Researcher: The target is an excisionase family DNA-binding protein from Actinomycetota: MPAELVGALKTIVEHLRAGHGVSVASLQAELTTVEAAELLNVSRPHLIKLVDGGALPFRMVGTHRRLRLVDVLAYRDRQDAAAREALDELTRQAEDLGLYD
The starting antibody Fv, numbered sequentially along each chain, is: VH: EVQLQESGPSLVKPSQTLSLTCSVTGDSVSNGVWSWIRKFPGNKLEYMGYIDLSGITAYHPSLKSRISITRDTSKNQYYLQLNSVTTEDTATYYCASGGLEVWGAGTTVTVSS VL: DIVLTQSPATLSVTPGDSVSLSCRASQSVDSFLHWYQQKSHESPRLLIKYATERASGIPSRFSGSGSGTDFTLSINSVETEDFGMYFCQQNYDLPWTFGGGTKLEIK

This is the structural model for those sequences.
């Protein structure tokens, strides 16, 4: 059994044991703008501004925008990293001022 | 109607930092993707980078080590900072909305001793 | 980087002529090719987005066609206000790039 497959199975089992749902999708899976907005926890107009402004790769299928799941997840990781850095800075400032509990 | 206006120095010495401001009216700077573009002598345009709605930036690879794009939502402005300039950075600098639909008037910056 | 090659570099015409400006991409940009006009002492103005869609307020004498690697901006019956520089731009892949431009000038 490939090591990558074993790792994925362990991750799935861990989620299920924690009582979480699991969703499996192809790395080439594509999302609508509604689905991408839901995954990023933003409004659809916000998502459209990101796409049209170049912050998210997309392609057109007729008149519809499609985004690859891997690209949306990569943006989500950047979003989370930026939020983590902001939280760490606030914590550091609070410690410098003596406000930390 | 969204409007953009660049401001900053017209002359910068080599090795210094170029700092430009884009003032945005008609929309909140936190509600869009905002870009910097420059036009070199000889009519060559270069897309420099953007800052998006979440404050996330992306930069042209050739500039990545010396460019910074930031914003101040209370002033409704966003900024370009380009470190360690040389005469090759002499250009007209434009701010623009994310899809490059609305452009500022442009500001010419000369890098010279 | 995706290179956009515009031809001709200069196009000399008389008002009333119909012209076509070419933009060729070094690899497919699908329909993610846009056209801008820039007159002397002005900022660029968006003319055509996504290869074929006229931007708001752009006269119908401007039209765009093409997909993939070969794109054309057509101006039907050039007016004196149309003289200036024309640039194509791709936003298919980063870094976004511009063509070298075509100068449309009076004959």
């Amino acid at each position: 059994m490939p090591a990558e497959l074993v790792g994925a199975l362990k991750t799935i089992v861990e989620h299920l044991r924690a009582g979480h749902g699991v969703s499996v999708a192809s790395l080439q899976a594509e999302l609508t703008t509604v689905e991408a907005a839901e995954l990023l926890n933003v409004s659809r107009p916000h998502l459209i501004k990101l796409v049209d402004g170049g912050a998210l790769p997309f392609r057109m299928v007729g008149t519809h925008r499609r985004l690859r799941l891997v690209d949306v997840l990569a943006y989500r990781d950047r979003q989370d990293a930026a939020a983590r850095e902001a939280l760490d800075e606030l914590t550091r400032q609070a410690e410098d001022l003596g406000l930390y509990d | 109607e969204v409007q953009l206006q660049e401001s900053g120095p017209s002359l910068v010495k080599p090795s210094q930092t170029l700092s430009l401001t884009c003032s945005v009216t008609g929309d909140s700077v936190s509600n869009g993707v905002w870009s910097w573009i420059r036009k070199f002598p000889g009519n060559k345009l270069e897309y420099m980078g953007y800052i998006d709605l979440s404050g996330i930036t992306a930069y042209h690879p050739s500039l990545k080590s010396r460019i910074s794009i930031t914003r101040d939502t209370s002033k409704n402005q966003y900024y370009l900072q380009l470190n360690s300039v040389t005469t090759e950075d002499t250009a007209t600098y434009y701010c623009a909305s994310g899809g490059l639909e609305v452009w500022g008037a442009g500001t010419t910056v000369t890098v010279s001793s | 980087d995706i290179v956009l090659t515009q031809s001709p570099a200069t196009l000399s015409v008389t008002p009333g002529d119909s012209v076509s400006l070419s933009c060729r991409a070094s690899q497919s940009v699908d329909s993610f090719l846009h056209w801008y006009q820039q007159k002397s002492h002005e900022s660029p103005r968006l003319l055509i987005k996504y290869a074929t869609e006229r931007a708001s307020g752009i006269p119908s004498r401007f039209s765009g066609s093409g997909s993939g690697t070969d794109f054309t901006l057509s101006i039907n019956s050039v007016e004196t206000e149309d003289f200036g520089m024309y640039f194509c731009q791709q936003n298919y892949d980063l870094p976004w790039t511009f063509g070298g431009g075509t100068k449309l000038e009076i004959k």

Modeller: Nothing here is measured; every structure and every effect on binding is a model's prediction.

Researcher: Would heavy D52->E, I56->V and G98->T count as an affinity-maturing step?

Modeller: No, predicted affinity erodes. Heavy D52 hydrogen-bonds to target Y75, heavy I56 rests against target Y75, R78 and Q79, and heavy G98 skims the surface. The variant has no reliable pose, so its contacts can't be read.

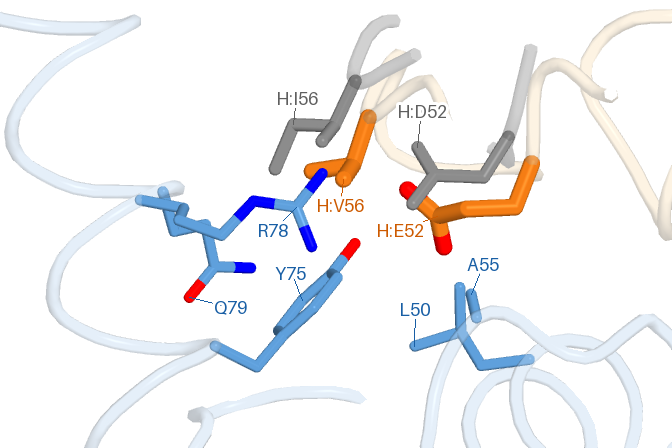
Heavy D52->E and I56->V overlaid on the parent pose near target L50, Y75 and R78, with old side chains gray, new ones orange and target residues blue. Throughout, dashed lines are the polar contacts of just the one model drawn; a bond that most other predictions lack is treated as absent in the text.

Researcher: Would heavy T57->F and G99->E with light Y50->F leave binding unaffected?

Modeller: No, modelled binding drops. Heavy E99 puts a negative charge beside target D52, and that repulsion may outweigh two hydrogen bonds gained elsewhere. The other two positions keep much the same contacts.

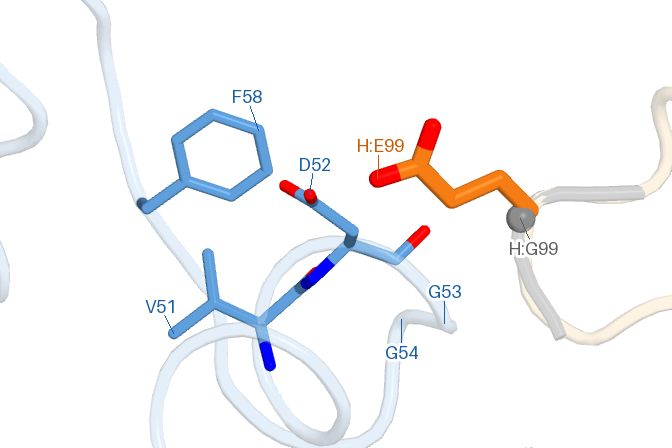
Heavy G99->E near target D52 and G53, with the parent overlaid on the new pose.

Researcher: Do heavy L53->S and G98->A give better affinity than the parent sequence has?

Modeller: No, far poorer predicted affinity, with no dependable pose. Heavy L53 nestles against target H46, K49 and L50, and serine would give up most of that nonpolar surface. The added methyl at heavy 98 could also contribute.

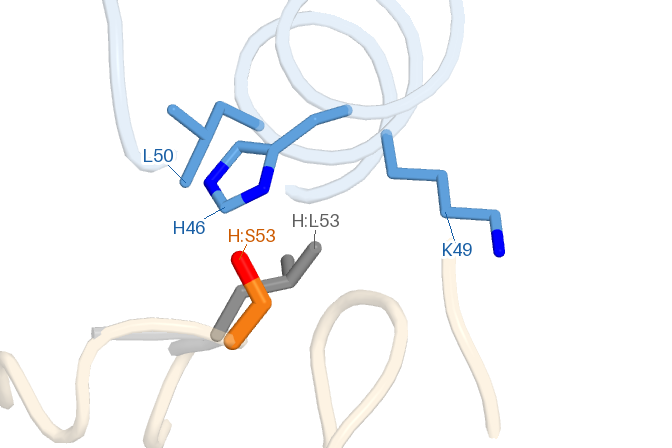
Heavy L53->S overlaid on the parent pose beside target H46, K49 and L50.

Researcher: Are heavy S54->F and G99->N an upgrade?

Modeller: Yes, a predicted upgrade, and both carry forward. Heavy 54 trades a hydrogen bond to target Y75 for ring packing against target V42, H46 and L50. Heavy N99, polar but uncharged, hydrogen-bonds to the backbone of target D52 and G53. Heavy Y50 also gains bonds to target A55 and R78, while heavy N31 loses one to target K49. Either mutation could drive the gain.

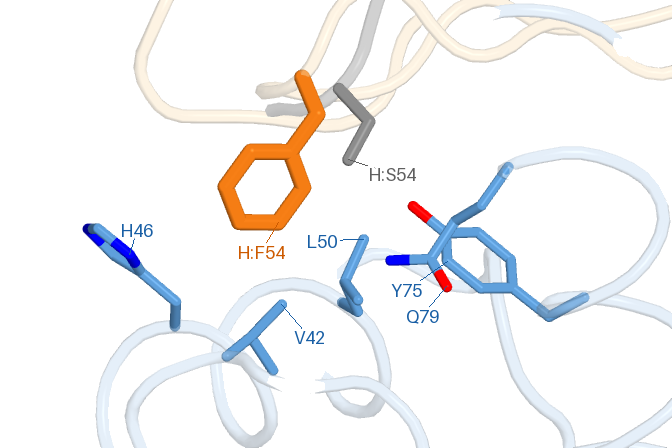
Heavy S54->F with target V42, H46, L50 and Y75.

Researcher: Would heavy S30->A, N31->D and A58->F mature affinity?

Modeller: Yes, computed affinity matures, and all three join the parent sequence. Heavy 58, in CDR-H2, still lies against target R78, where a ring could cover more of the arginine. Heavy 31 still only grazes target K49, and heavy 30 stays clear. Light W96 gains contact with target P57, but no single cause stands out.

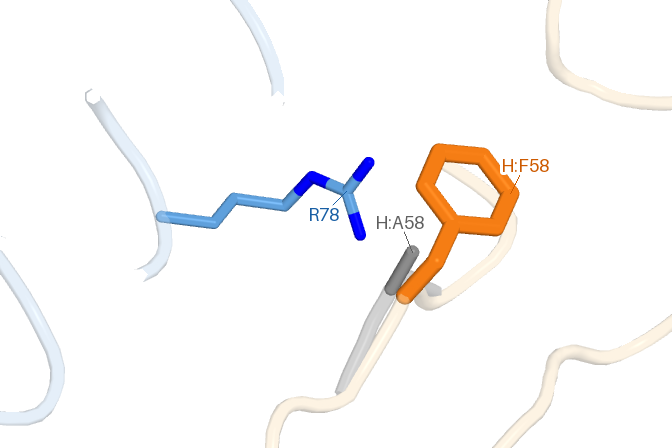
Heavy A58->F beside target R78.

Researcher: Is it true that light V29->I, S31->K and A55->V would leave binding unaffected?

Modeller: Yes, essentially unaffected in the prediction. None of these positions holds a contact with the target before or after, and the parent sequence stays.

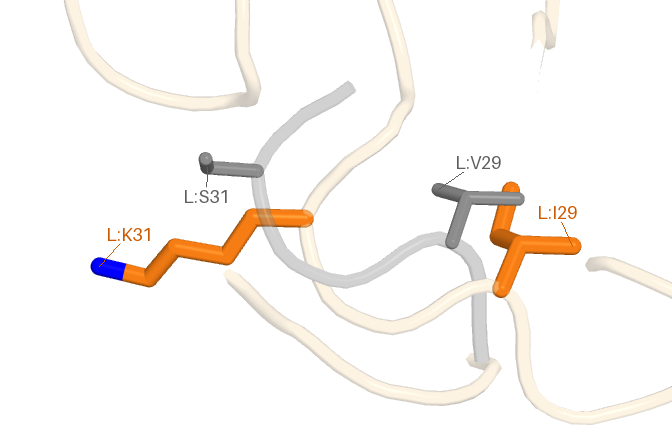
Light V29->I and S31->K, with no target residue close enough to draw.

Researcher: Do heavy V33->T and Y50->S with light D93->S give better affinity?

Modeller: No, about equal predicted affinity, so they aren't kept. Heavy T33, shaped like valine, still sits against target G53 and A55. Heavy 50 loses its hydrogen bonds to target A55 and R78. Light 93 loses a salt bridge to target R68 but also sheds a like charge near target D71, which may compensate.

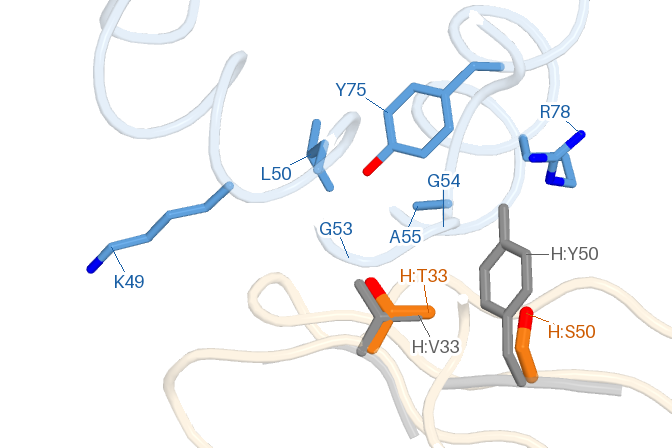
Heavy V33->T and Y50->S near target G53, A55 and R78.

Researcher: Is heavy V33->Y with light Y50->S and D93->Y an upgrade?

Modeller: No, a large predicted downgrade, and the pose becomes uncertain. Heavy V33 fits against the small target residues G53 and A55, where threonine also fits but tyrosine may be too big. The light mutations remove a ring near target F58 and the acid paired with target R68, so the cause isn't isolated.

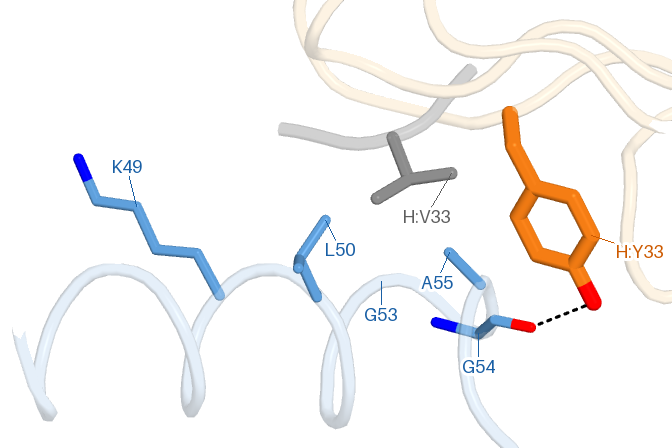
Heavy V33->Y near target G53, G54 and A55.

Researcher: Would heavy D52->N and T57->S with light Y92->F be affinity-maturing?

Modeller: No, predicted affinity erodes sharply, leaving no trustworthy pose. These conservative swaps all touch hydrogen-bonding residues: heavy D52 bonds to target Y75, heavy T57's backbone to target R78, and light Y92 to target R68. Losing the aspartate's charge or the tyrosine's hydroxyl might matter.

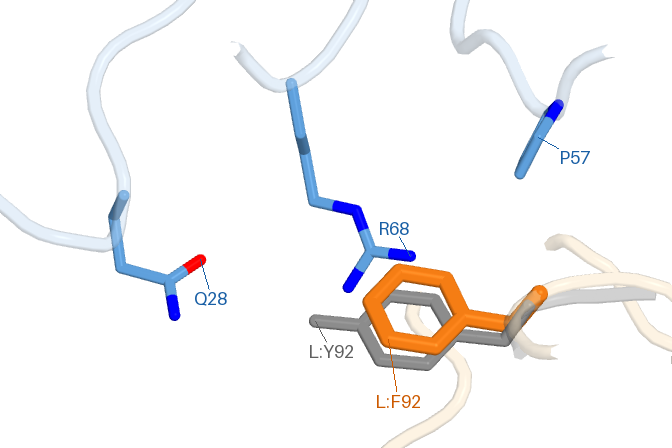
Light Y92->F overlaid on the parent pose near target Q28, P57 and R68.

Researcher: Would binding be unaffected by heavy Y50->D and F54->T?

Modeller: No, it is expected to drop. Heavy D50 loses touch with the target, and heavy T54 only brushes target H46 and Y75. Since serine at heavy 50 is tolerated in an earlier combination, I suspect the lost ring at heavy 54, though the new charge may also hurt.

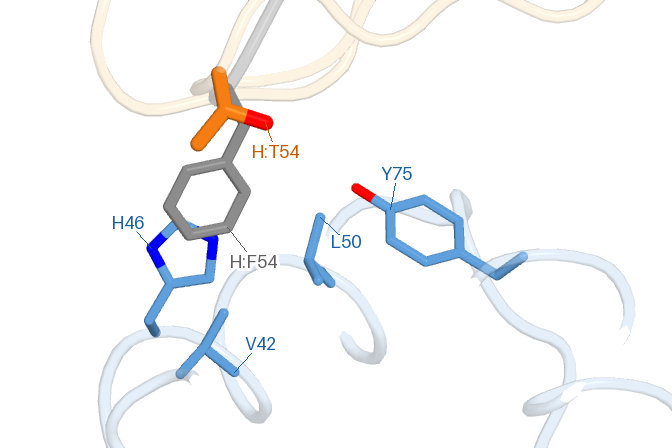
Heavy F54->T with target V42, H46, L50 and Y75.

Researcher: Do heavy L53->M and I56->Q improve on the parent sequence's affinity?

Modeller: No, modelled affinity is much poorer, and no pose is convincing. Heavy L53 lies against target H46, K49 and L50, and heavy I56 against target Y75 and R78. Longer, more flexible replacements may fit these helical surfaces less snugly than branched, nonpolar ones.

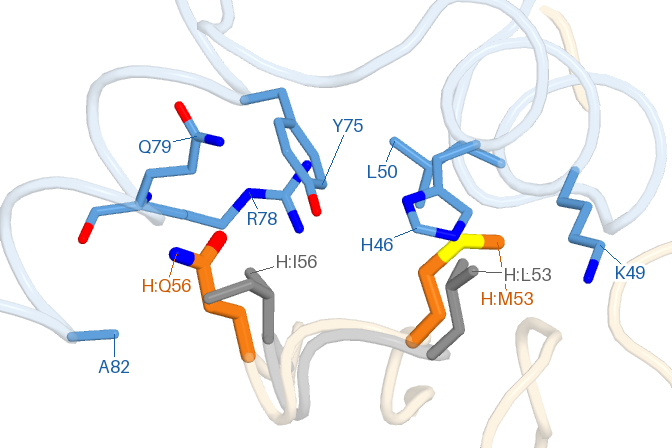
Heavy L53->M and I56->Q overlaid on the parent pose near target H46, L50, Y75 and R78.

Researcher: Are light F32->A, A55->V and W96->F an upgrade?

Modeller: Yes, a predicted upgrade, and all three are kept. The contacts don't explain it. Light 32 gives up packing against target P57, F58 and R59, light 96 goes from resting on target P57 to grazing target G54, and light 55 touches nothing. Smaller side chains might let the rest settle better, but that is a guess.

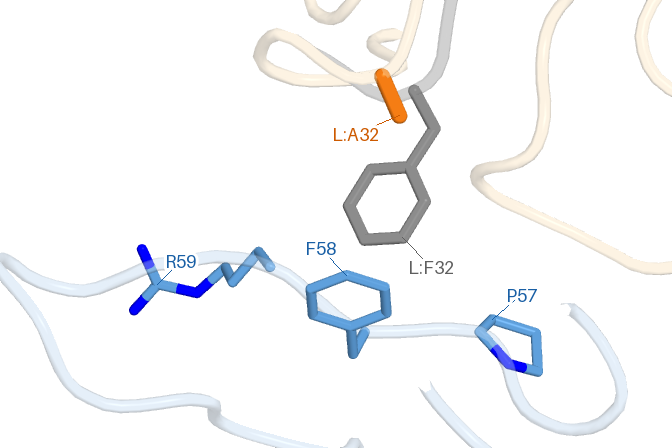
Light F32->A beside target P57, F58 and R59.

Researcher: Would heavy L53->F and G98->S mature affinity?

Modeller: No, computed affinity erodes. Heavy F53 meets the same target residues as leucine, H46, K49 and L50. Heavy S98 now presses on target G53, and heavy D31 gains a backbone bond to target K49. No lost contact accounts for the result, though every step adding a side chain at heavy 98 fares worse, hinting at limited room.

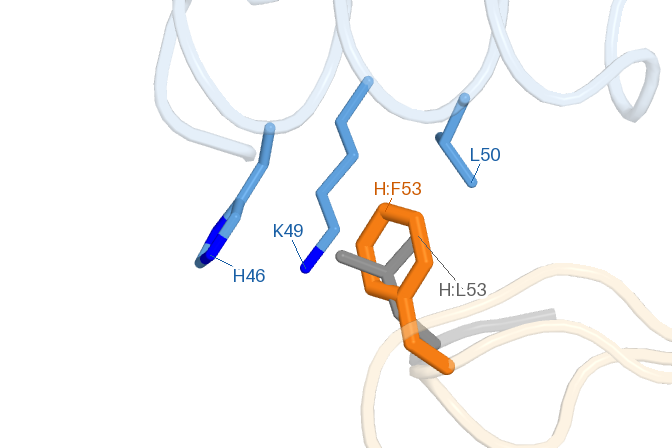
Heavy L53->F with target H46, K49 and L50.

Researcher: Would heavy E101->A and light N91->S leave binding as it is?

Modeller: Yes, predicted binding is essentially unchanged, and so is the parent sequence. Heavy 101 makes no lasting target contact, and light 91 only skims target P57 either way. Light F96 gains packing against target G54, to no evident benefit.

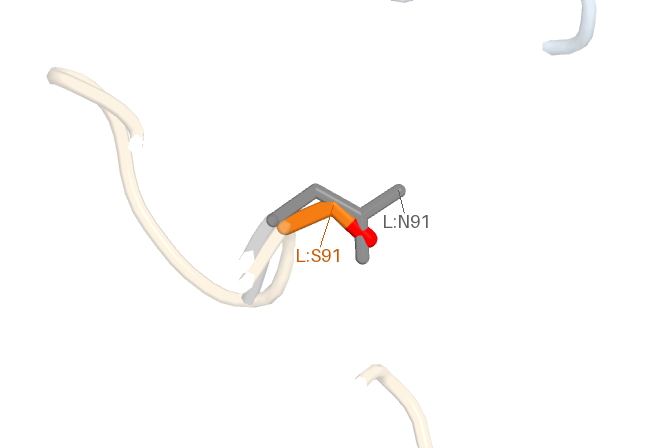
Light N91->S, with no target residue close enough to draw.

Researcher: Do heavy Y50->W and L53->Q give better affinity?

Modeller: No, far poorer predicted affinity. Heavy W50 lies against target A55, Y75 and R78 but loses tyrosine's hydrogen bonds, and heavy T57's backbone bond to target R78 goes too. Heavy Q53 bonds to the backbone of target H46 but packs only against target L50. One new polar bond apparently can't repay these losses.

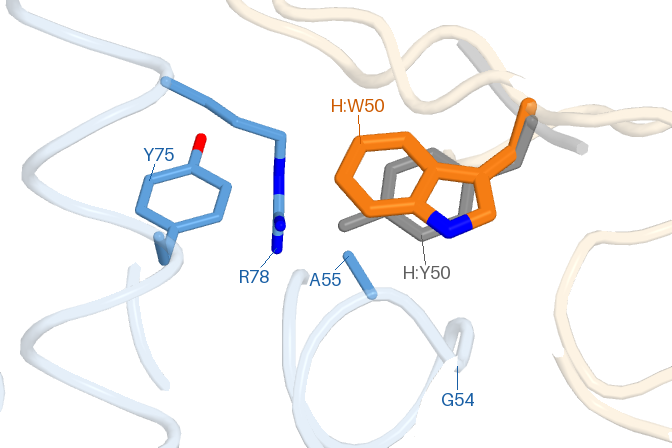
Heavy Y50->W near target A55, Y75 and R78.

Researcher: Is reverting with heavy D31->N, F54->S and F58->A an upgrade?

Modeller: No, a modelled downgrade. Heavy S54 offers a hydrogen bond to target H46 in place of packing across target V42, H46 and L50. Heavy 31 and 58 keep their partners. As with threonine, this suggests the patch prefers a large nonpolar side chain, though three residues change together.

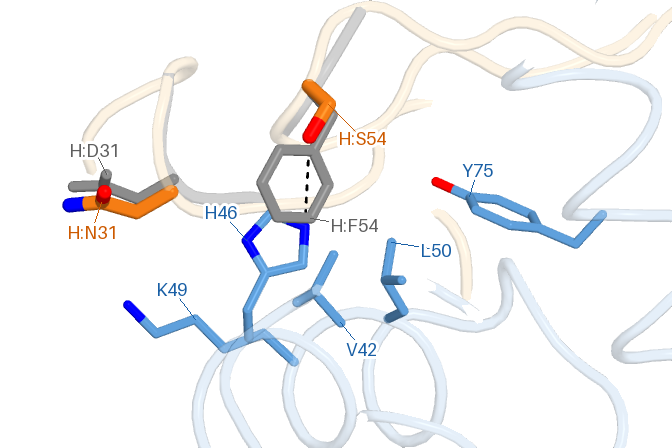
Heavy F54->S and D31->N near target V42, H46, K49 and L50.

Researcher: Would heavy D52->V and I56->W with light D93->Y be affinity-maturing?

Modeller: No, predicted affinity erodes severely, and the pose can't be trusted. Valine can't reproduce heavy D52's hydrogen bond to target Y75, tryptophan may crowd the helix bearing target Y75, R78 and Q79, and light Y93 can't form the salt bridge to target R68. Any of these could be responsible.

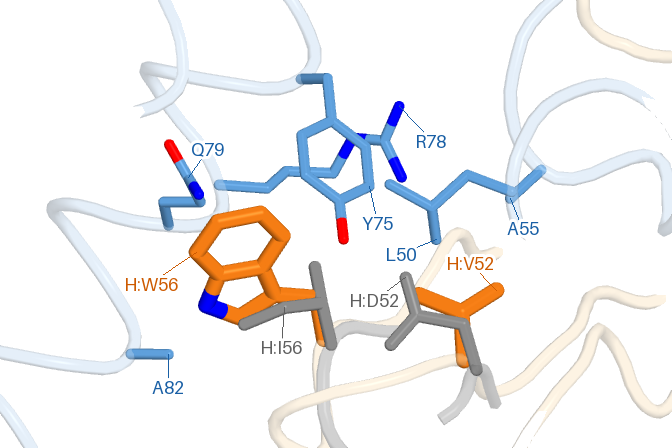
Heavy I56->W and D52->V overlaid on the parent pose near target L50, Y75, R78 and Q79.

Researcher: Would heavy N99->Y and light Y50->F leave binding unaffected?

Modeller: No, computed binding drops steeply. Heavy Y99 reaches the backbone of target V51 and lies against target D52 and F58, but asparagine's bonds to target D52 and G53 disappear. Light Y92 loses a bond to target R68, while light D30 gains a salt bridge to target R59. Light F50 still meets target F58, so bulk at heavy 99 seems the likelier cause.

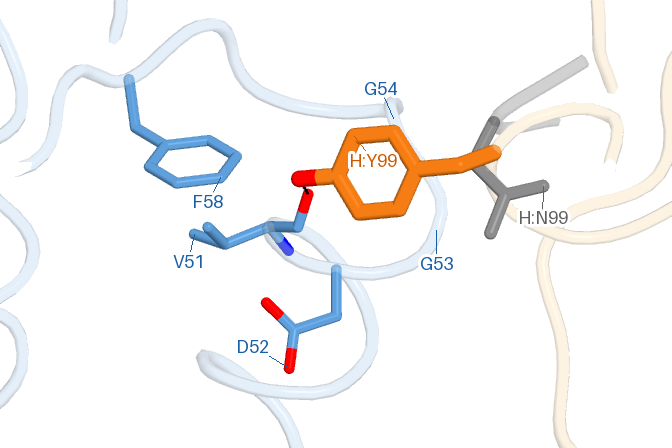
Heavy N99->Y with target V51, D52, G53 and F58.

Researcher: Which design is best overall?

Modeller: The one carrying heavy S30->A, N31->D, S54->F, A58->F and G99->N with light F32->A, A55->V and W96->F. It is predicted to bind far better than the start, with a confidently modelled interface.

Its sequence is: VH: EVQLQESGPSLVKPSQTLSLTCSVTGDSVADGVWSWIRKFPGNKLEYMGYIDLFGITFYHPSLKSRISITRDTSKNQYYLQLNSVTTEDTATYYCASGNLEVWGAGTTVTVSS VL: DIVLTQSPATLSVTPGDSVSLSCRASQSVDSALHWYQQKSHESPRLLIKYATERVSGIPSRFSGSGSGTDFTLSINSVETEDFGMYFCQQNYDLPFTFGGGTKLEIK

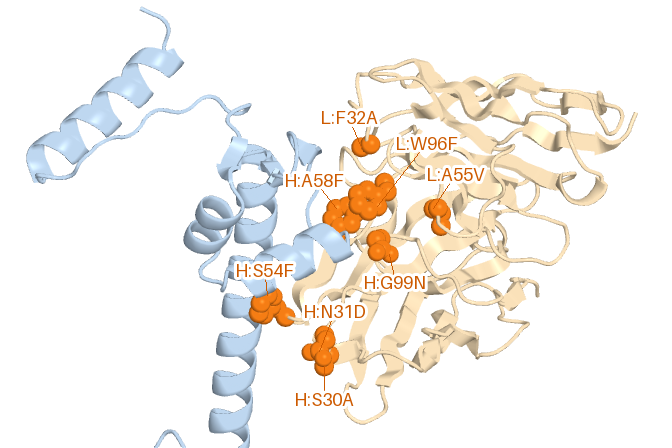
The final complex, with the target pale blue, the binder pale orange and side chains that differ from the start as orange spheres.

Researcher: What does this target want from a binder?

Modeller: The predictions favor a closely fitting CDR-H2. Heavy L53 and F54 provide nonpolar cover across target V42, H46, K49 and L50, heavy D52 hydrogen-bonds to target Y75, and heavy I56 and F58 flank target R78. Every step replacing heavy D52, L53 or I56 fares worse, though always alongside other mutations.

Around target D52 to A55, they favor compact residues: valine or threonine at heavy 33, glycine at heavy 98, and an asparagine at heavy 99 that bonds to the target's backbone. Light Y92 and D93 supply polar partners for target R68, although light D93 and heavy Y50 can give way to serine in one combination. Smaller residues at light 32 and 96 are favored as part of a group.

The predictions argue against an acid at heavy 99 facing target D52, bulky rings at heavy 33 or 99, and trading the packing of heavy 53 or 54 for a lone hydrogen bond.